# Mutating a nanobody against the flagellar export chaperone FliS

The target is the flagellar export chaperone FliS from Rickettsiales.

Target sequence: MNPLEKYKSTTAYTSSTQNQLIFIFDEILKLLYSAKKAMNEKNQESKFRILSRIIEVLYTLKMGVNQDFNQSSNQTIDIFYGATIYKLENINIKGEDPEELKPIIDAISEIRQALIKEVA

Starting nanobody, numbered sequentially along the chain: QVQLQESGGGLVQAGGSLRLSCAASGSILGKSTMTWYRQAPGKQREWVATMFRNGYIGYASSVEGRFTLSRDNAKNTVYLQMNSLKPEDTAVYYCNLMTPLNDYWGQGTQVTVSS

The two are predicted to dock like this:
């Protein structure tokens, strides 16, 4: 295999994956703000459905990381996904204060910004 | 296409028990969040209990200690064991399955608790 072709194929796959993550993180942020609004309005069904949606998306991302080829960076993001899922599950079951979502919003935003900088 | 079928509802006296079942078509149950909701006439639909994909289970405060959620992956079925039933538990109970992209609902099963 031509070394340049191998590099381009790997770079294209990595770049596509990062762009997909940026898009998914944007959608997660929209959902987190919608969940915060639902909690402010005391709309328990909407809160529960929205947070459960976010949790399902994070599980899908976590499963993808566990099958990834870059192991050191994958361990860090895998721990983040697991911790975030756990926090969201607790907020979904027991949480009444919309401000409990703020640390999660901030963490997702920071990772999204880091991904954007790498693509740029 | 995933189909959900609730069963096990009926009429029971207060203090009695019922076991609801939600059977899913296909083997999607272990890759999704399964939730029971209920809706009494003229009221908003209310969350009852959830089993997250990782097996973590949560209950609404109104049913905690009385209702127990469990899963049989071989039968692709989730169960809601309802004990110490009260007239306030009277509602149509709906099973919901949520995946990252889709939201599936059963048709509901009626539970009526007489005093």
């Amino acid at each position: 295999m031509n070394p340049l072709e191998k590099y381009k194929s790997t770079t294209a796959y990595t770049s596509s994956t990062q762009n997909q993550l940026i898009f998914i993180f944007d959608e997660i942020l929209k959902l987190l703000y919608s969940a915060k609004k639902a909690m402010n309005e005391k709309n328990q069904e909407s809160k529960f459905r929205i947070l459960s949606r976010i949790i399902e998306v994070l599980y899908t991302l976590k499963m993808g990381v566990n099958q990834d080829f870059n192991q050191s960076s994958n361990q860090t993001i895998d721990i983040f996904y697991g911790a975030t899922i756990y926090k969201l599950e607790n907020i979904n079951i027991k949480g009444e204060d919309p401000e409990e979502l703020k640390p999660i919003i901030d963490a997702i935003s920071e990772i999204r910004q880091a991904l954007i900088k790498e693509v740029a | 296409q995933v189909q959900l079928q609730e069963s096990g509802g009926g009429l029971v006296q207060a203090g009695g028990s019922l076991r609801l079942s939600c059977a899913a078509s296909g083997s999607i149950l272990g890759k999704s969040t399964m939730t029971w909701y209920r809706q009494a006439p003229g009221k908003q639909r209310e969350w009852v209990a959830t089993m997250f994909r990782n097996g973590y289970i949560g209950y609404a405060s109104s049913v905690e200690g009385r209702f127990t959620l469990s899963r049989d992956n071989a039968k692709n079925t989730v169960y809601l064991q309802m004990n110490s039933l009260k007239p306030e538990d009277t509602a149509v109970y709906y099973c919901n399955l949520m995946t990252p992209l889709n939201d599936y609902w059963g048709q509901g099963t009626q539970v009526t608790v007489s005093s």

All structures and binding effects here are computed rather than measured, so they may be mistaken.

## Round 1

The binder's asparagine 54 goes to valine and methionine 98 to serine. Predicted affinity is lower than for the starting design, which remains the incumbent. The variant cannot be placed reliably, so only the old contacts offer clues. Asn54 hydrogen-bonds to target Tyr59 and Glu89, which valine's side chain cannot do. Met98 lies against target Arg49, Ser52 and Arg53, a surface serine is probably too short to cover.

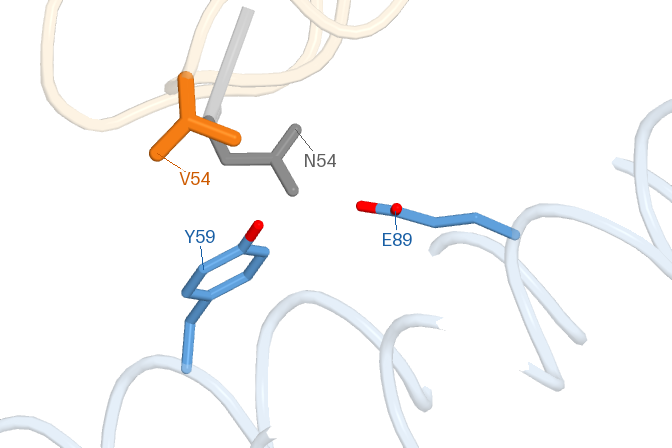
Asparagine 54 (gray) to valine (orange), overlaid on the incumbent's pose, with target Tyr59 and Glu89 in blue. These views use one predicted model apiece and draw its polar contacts as dashes; the text goes by what most predictions agree on, which may be fewer bonds.

## Round 2

Mutating asparagine 54 to phenylalanine and tyrosine 56 to serine gives a binder inferior by the score. No trustworthy complex emerges. Phenylalanine lacks Asn54's hydrogen-bonding amide, while serine lacks the ring that Tyr56 rests against target Glu89 and Ile93. Either loss could be responsible.

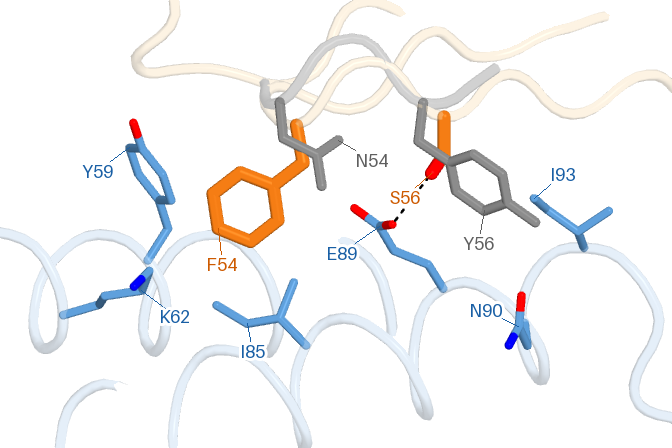
Asparagine 54 to phenylalanine and tyrosine 56 to serine, with target Tyr59, Glu89, Asn90 and Ile93.

## Round 3

The binder's threonine 33 changes to tyrosine and aspartate 103 to asparagine. Predicted affinity is far lower, and the binding geometry is uncertain. In the incumbent, Thr33 hydrogen-bonds to target Glu56 and Asp103 forms a salt bridge with target Arg49. A bulky ring may crowd the first site, and a neutral amide cannot preserve the charge pair at the second.

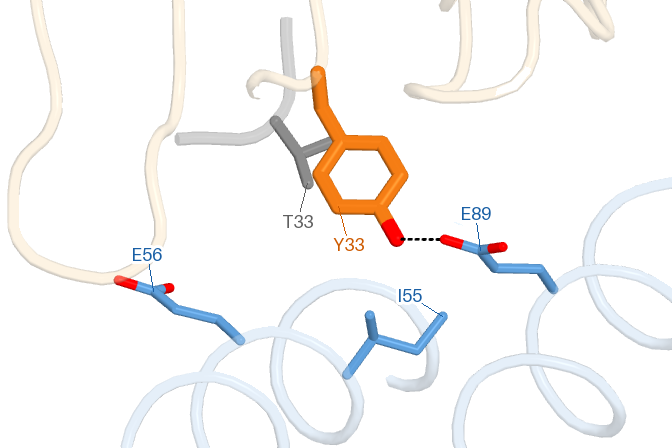
Threonine 33 to tyrosine, with target Ile55, Glu56 and Glu89.

## Round 4

With asparagine 102 mutated to lysine and aspartate 103 to serine, the binder is far inferior by the score. It finds no dependable pose. Asn102 bonds to target Arg53 through its backbone, which lysine could also do. However, adding a positive charge while removing the acidic partner of target Arg49 plausibly suits these arginines poorly.

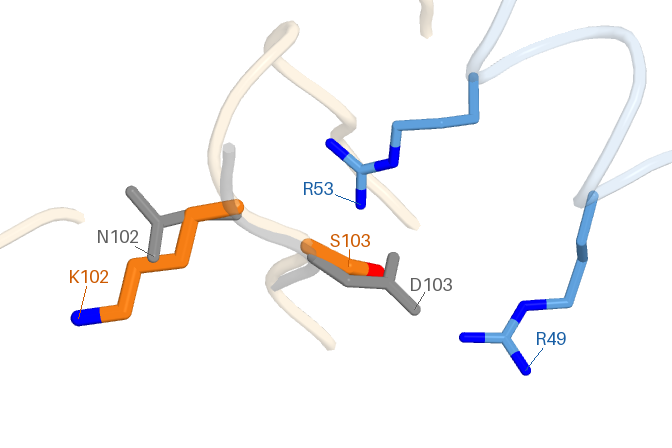
Asparagine 102 to lysine and aspartate 103 to serine, overlaid on the incumbent's pose beside target Arg49 and Arg53.

## Round 5

In the binder's CDR2 loop, phenylalanine 52 goes to glutamine and arginine 53 to histidine. Predicted affinity is higher, and this variant becomes the incumbent.

Phe52 packs against target Ile55, Glu89 and Ile93. Gln52 keeps the latter two contacts and adds hydrogen bonds to target Asn92 and the Glu89 backbone. His53 stays against target Tyr59 and replaces a salt bridge to target Glu56 with a hydrogen bond. An amide may suit this partly polar surface better than a phenyl ring, though the two mutations' effects cannot be separated.

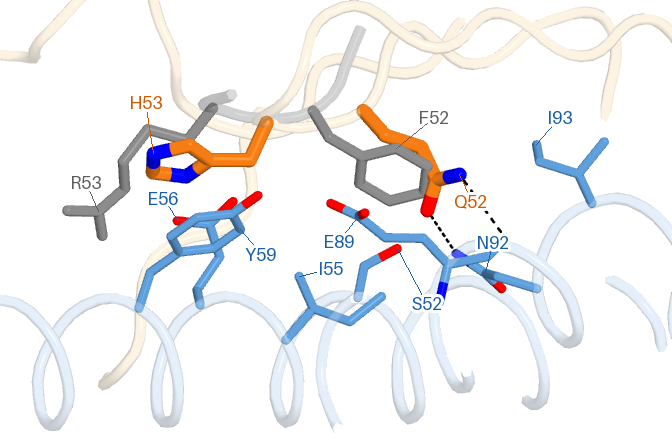
Phenylalanine 52 to glutamine and arginine 53 to histidine, with target Glu56, Tyr59, Glu89, Asn92 and Ile93.

## Round 6

Changing histidine 53 to asparagine and leucine 101 to isoleucine leaves the binder with much lower predicted affinity. Without a credible pose, the reasons are tentative. Asparagine may miss the contacts of His53 with target Glu56 and Tyr59. Isoleucine, branching nearer the backbone, may fit poorly where Leu101 meets target Asn2, Leu4 and Glu5.

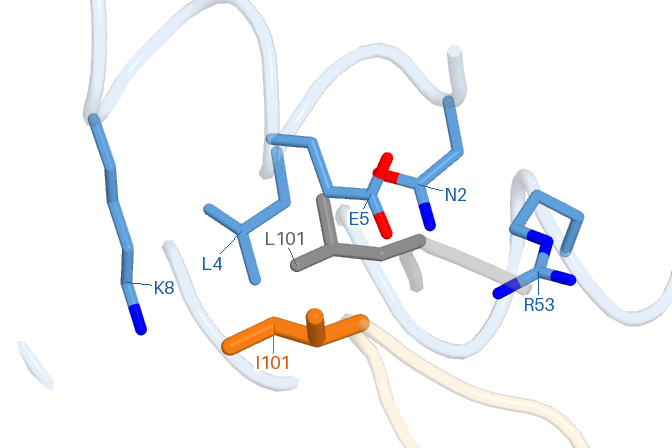
Leucine 101 to isoleucine, with target Asn2, Leu4, Glu5, Lys8 and Arg53.

## Round 7

A single mutation in CDR1, lysine 31 to isoleucine, is far inferior by the score. Binder Lys31 has no persistent contact with the target, and the variant's placement is unresolved, so contacts do not explain the result.

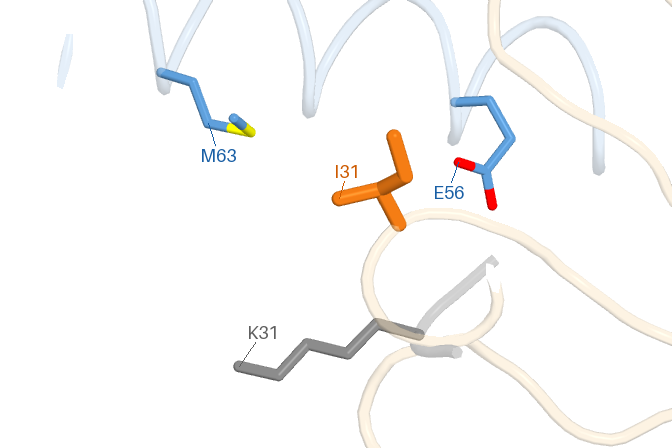
Lysine 31 to isoleucine, overlaid on the incumbent's pose near target Glu56 and Met63.

## Round 8

The binder's glutamine 52 goes to arginine and proline 100 to alanine. The pair is superior by the score, and both are carried forward.

Arg52 exchanges glutamine's contacts for a salt bridge with target Glu89 and a hydrogen bond to target Ser52. Ala100 still touches target Glu56 and Val57, but lacks proline's contact with target Leu4 and backbone bond to target Arg53. Elsewhere, framework Tyr37 settles against target Phe48 and Arg49, while binder Asn54 lets go of Glu89. The new charge pair may help, but neither mutation is tested alone.

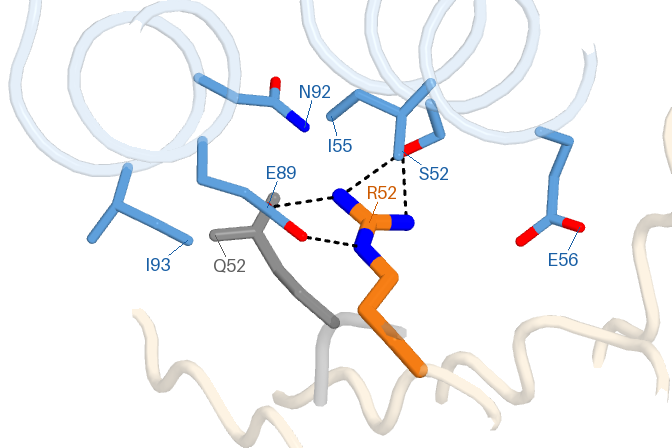
Glutamine 52 to arginine, with target Ser52, Glu56, Glu89 and Asn92.

## Round 9

Mutating the binder's threonine 33 to glutamine and glycine 58 to valine leaves predicted affinity about the same, and the incumbent stays. Gln33 retains a hydrogen bond to target Glu56 and adds one to the backbone of target Ser52. Val58 presses on target Ile93, which glycine only grazes. Added contacts need not bring a predicted gain.

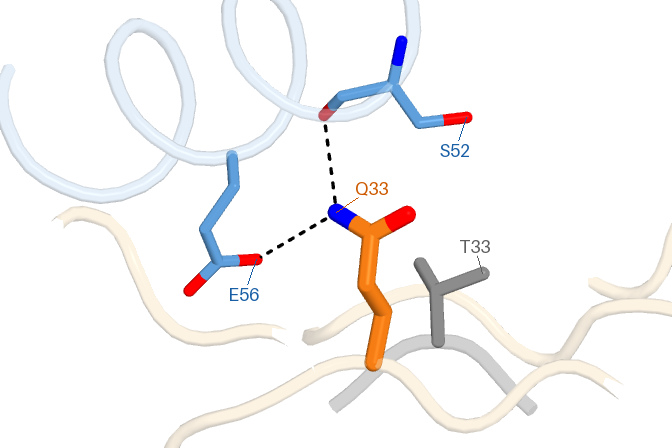
Threonine 33 to glutamine, with target Ser52 and Glu56.

## Round 10

Next come histidine 53 to phenylalanine and asparagine 102 to glutamate. This binder is roughly level by the score and is not kept. Phe53 loses the hydrogen bond to target Glu56 but touches target Met63 as well as Tyr59, perhaps an even trade. Glu102 keeps the backbone bond to target Arg53 without forming a salt bridge.

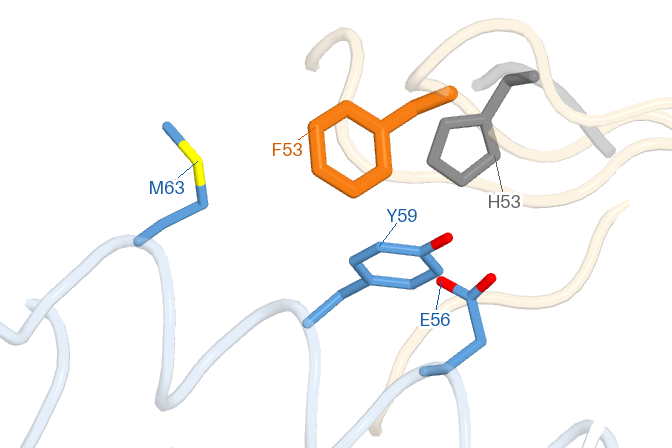
Histidine 53 to phenylalanine, with target Glu56, Tyr59 and Met63.

## Round 11

When the binder's lysine 31 goes to alanine, predicted affinity is far lower. Lys31 only brushes target Glu56, whereas Ala31 meets target Tyr59, and binder His53 loses its hydrogen bond to Glu56. Since isoleucine also fares badly here, lysine may contribute through longer-range attraction to this acidic patch or by maintaining the loop's shape.

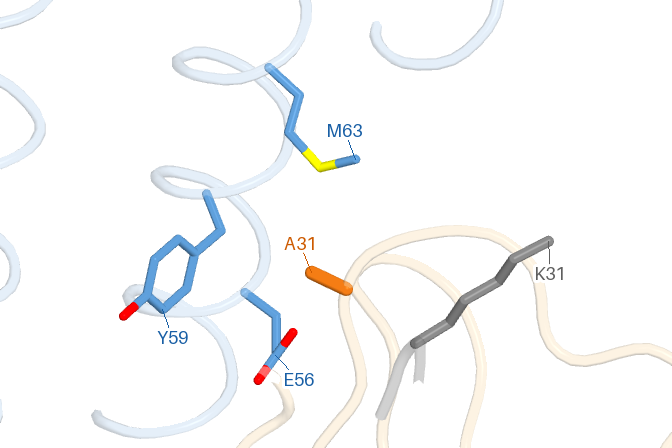
Lysine 31 to alanine, with target Glu56, Tyr59 and Met63.

## Round 12

Threonine 50 to glutamine makes the binder inferior by the score. Gln50 preserves the contact with target Phe48 and gains a hydrogen bond to target Ser52, but binder Arg52 loses its hold on that serine. The longer side chain seems to compete with a neighbor for the same partner.

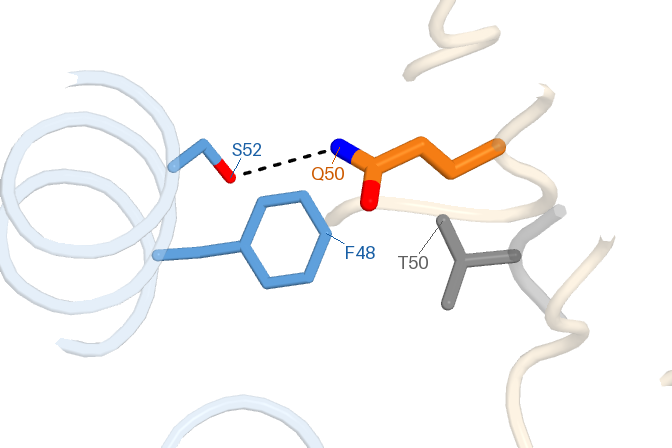
Threonine 50 to glutamine, with target Phe48 and Ser52.

## Round 13

The binder's asparagine 54 is lengthened to glutamine, and predicted affinity is lower. Both residues lean on target Tyr59, so the contacts offer no explanation.

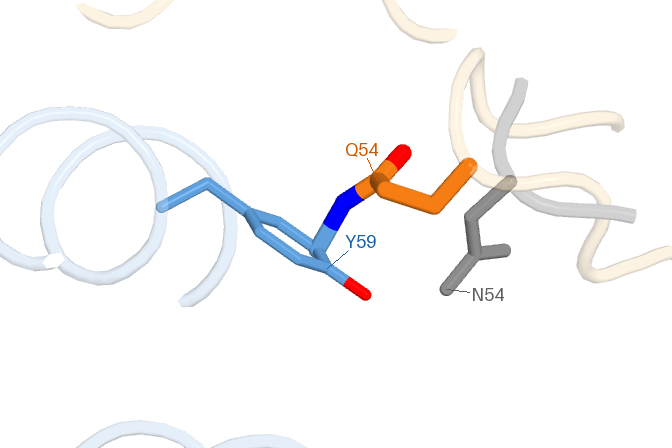
Asparagine 54 to glutamine, with target Tyr59.

## Round 14

The binder's threonine 33 changes to arginine. The variant is far superior by the score and becomes the incumbent.

Where Thr33 offers a hydrogen bond to target Glu56, Arg33 lies along target Ser52 and forms salt bridges with both Glu56 and Glu89. Binder Arg52 shifts too, leaving target Ser52 and Glu89 to pair with Glu56 and rest against Tyr59. Arginine's reach and charge probably explain the gain, since they let it span two glutamates. The variants with neutral glutamine or tyrosine here, each carrying a second mutation, show no such benefit.

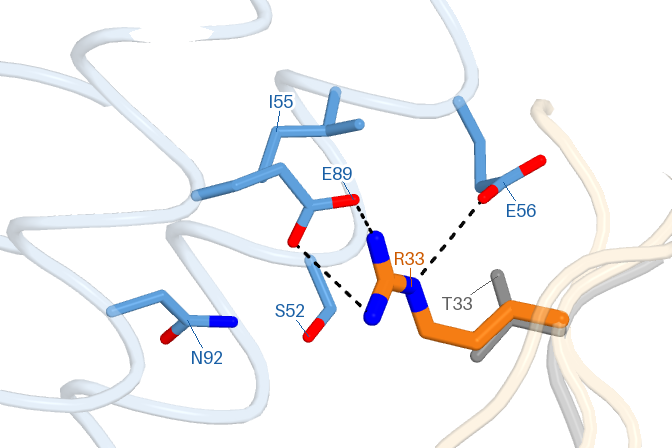
Threonine 33 to arginine, with target Ser52, Ile55, Glu56, Glu89 and Asn92.

## Round 15

Serine 32 to glycine, together with aspartate 103 to tyrosine, gives the binder much lower predicted affinity. The complex is not modelled convincingly. Ser32 scarcely reaches target Glu56, though glycine could loosen its loop. Tyrosine cannot replace Asp103's salt bridge to target Arg49, a suspect shared with rounds 3 and 4.

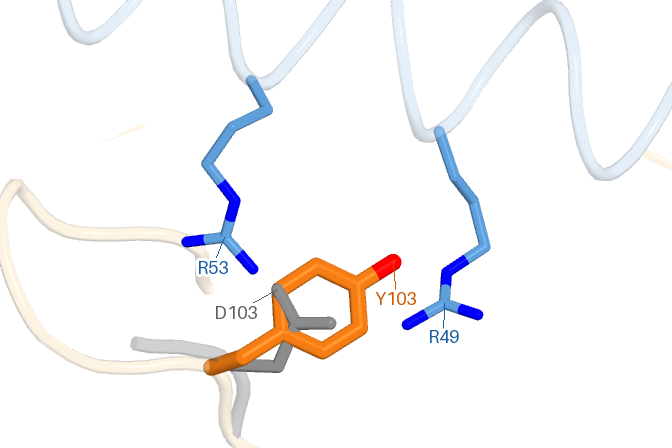
Aspartate 103 to tyrosine, overlaid on the incumbent's pose beside target Arg49 and Arg53.

## Round 16

In the binder's CDR3, methionine 98 goes to asparagine, which is far inferior by the score. Met98 packs across target Arg49, Ser52 and Arg53, whereas Asn98 makes no lasting contact and the binder sits differently. As with serine in round 1, a short polar group probably cannot replace a flexible, hydrophobic chain lying against the arginines' carbon stems.

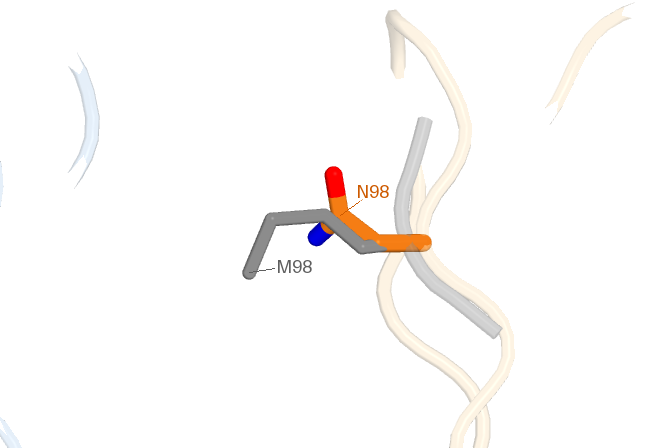
Methionine 98 to asparagine, with the incumbent laid onto the variant's pose and no target residue near enough to draw.

## The final design

The best design comes from round 14 and carries Arg33, Arg52, His53 and Ala100. Its predicted affinity is far higher than the starting design's, and its interface is modelled with confidence.

Final sequence: QVQLQESGGGLVQAGGSLRLSCAASGSILGKSRMTWYRQAPGKQREWVATMRHNGYIGYASSVEGRFTLSRDNAKNTVYLQMNSLKPEDTAVYYCNLMTALNDYWGQGTQVTVSS

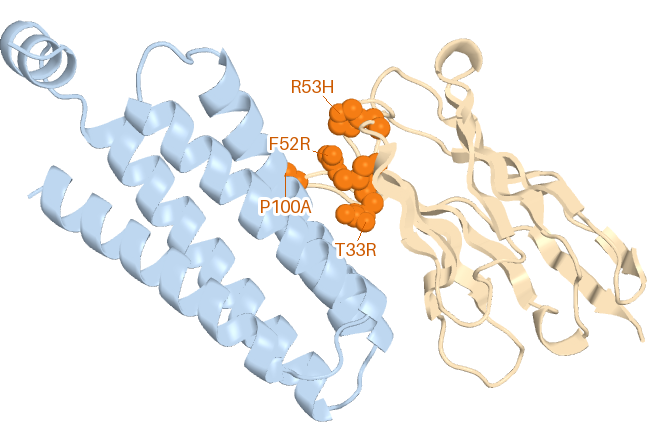
The final complex, with FliS pale blue, the binder pale orange and side chains that differ from the start as orange spheres.

## What FliS wants from a binder

The predictions favor long, positive side chains facing target Glu56 and Glu89. Binder Arg33 has the clearest support, with Arg52 alongside it. They also favor keeping binder Lys31 despite its scant contact, and Asn54 beside target Tyr59.

Around target Arg49 and Arg53, the preference is for an acid at binder position 103 and a long hydrophobic chain at 98, while binder Thr99 and Asn102 supply backbone hydrogen bonds. Every variant lacking Asp103 has far lower predicted affinity, although each carries another mutation. Target Phe48 is enclosed by binder Thr35, Tyr37, Trp47 and Thr50, a mix of compact and aromatic side chains of which only Thr50 is varied.

The predictions argue against removing the charge at binder position 31 or 103, placing a short polar residue at 98, or lengthening 50 or 54 to glutamine. They favor matching the target's local charges over simply adding contacts.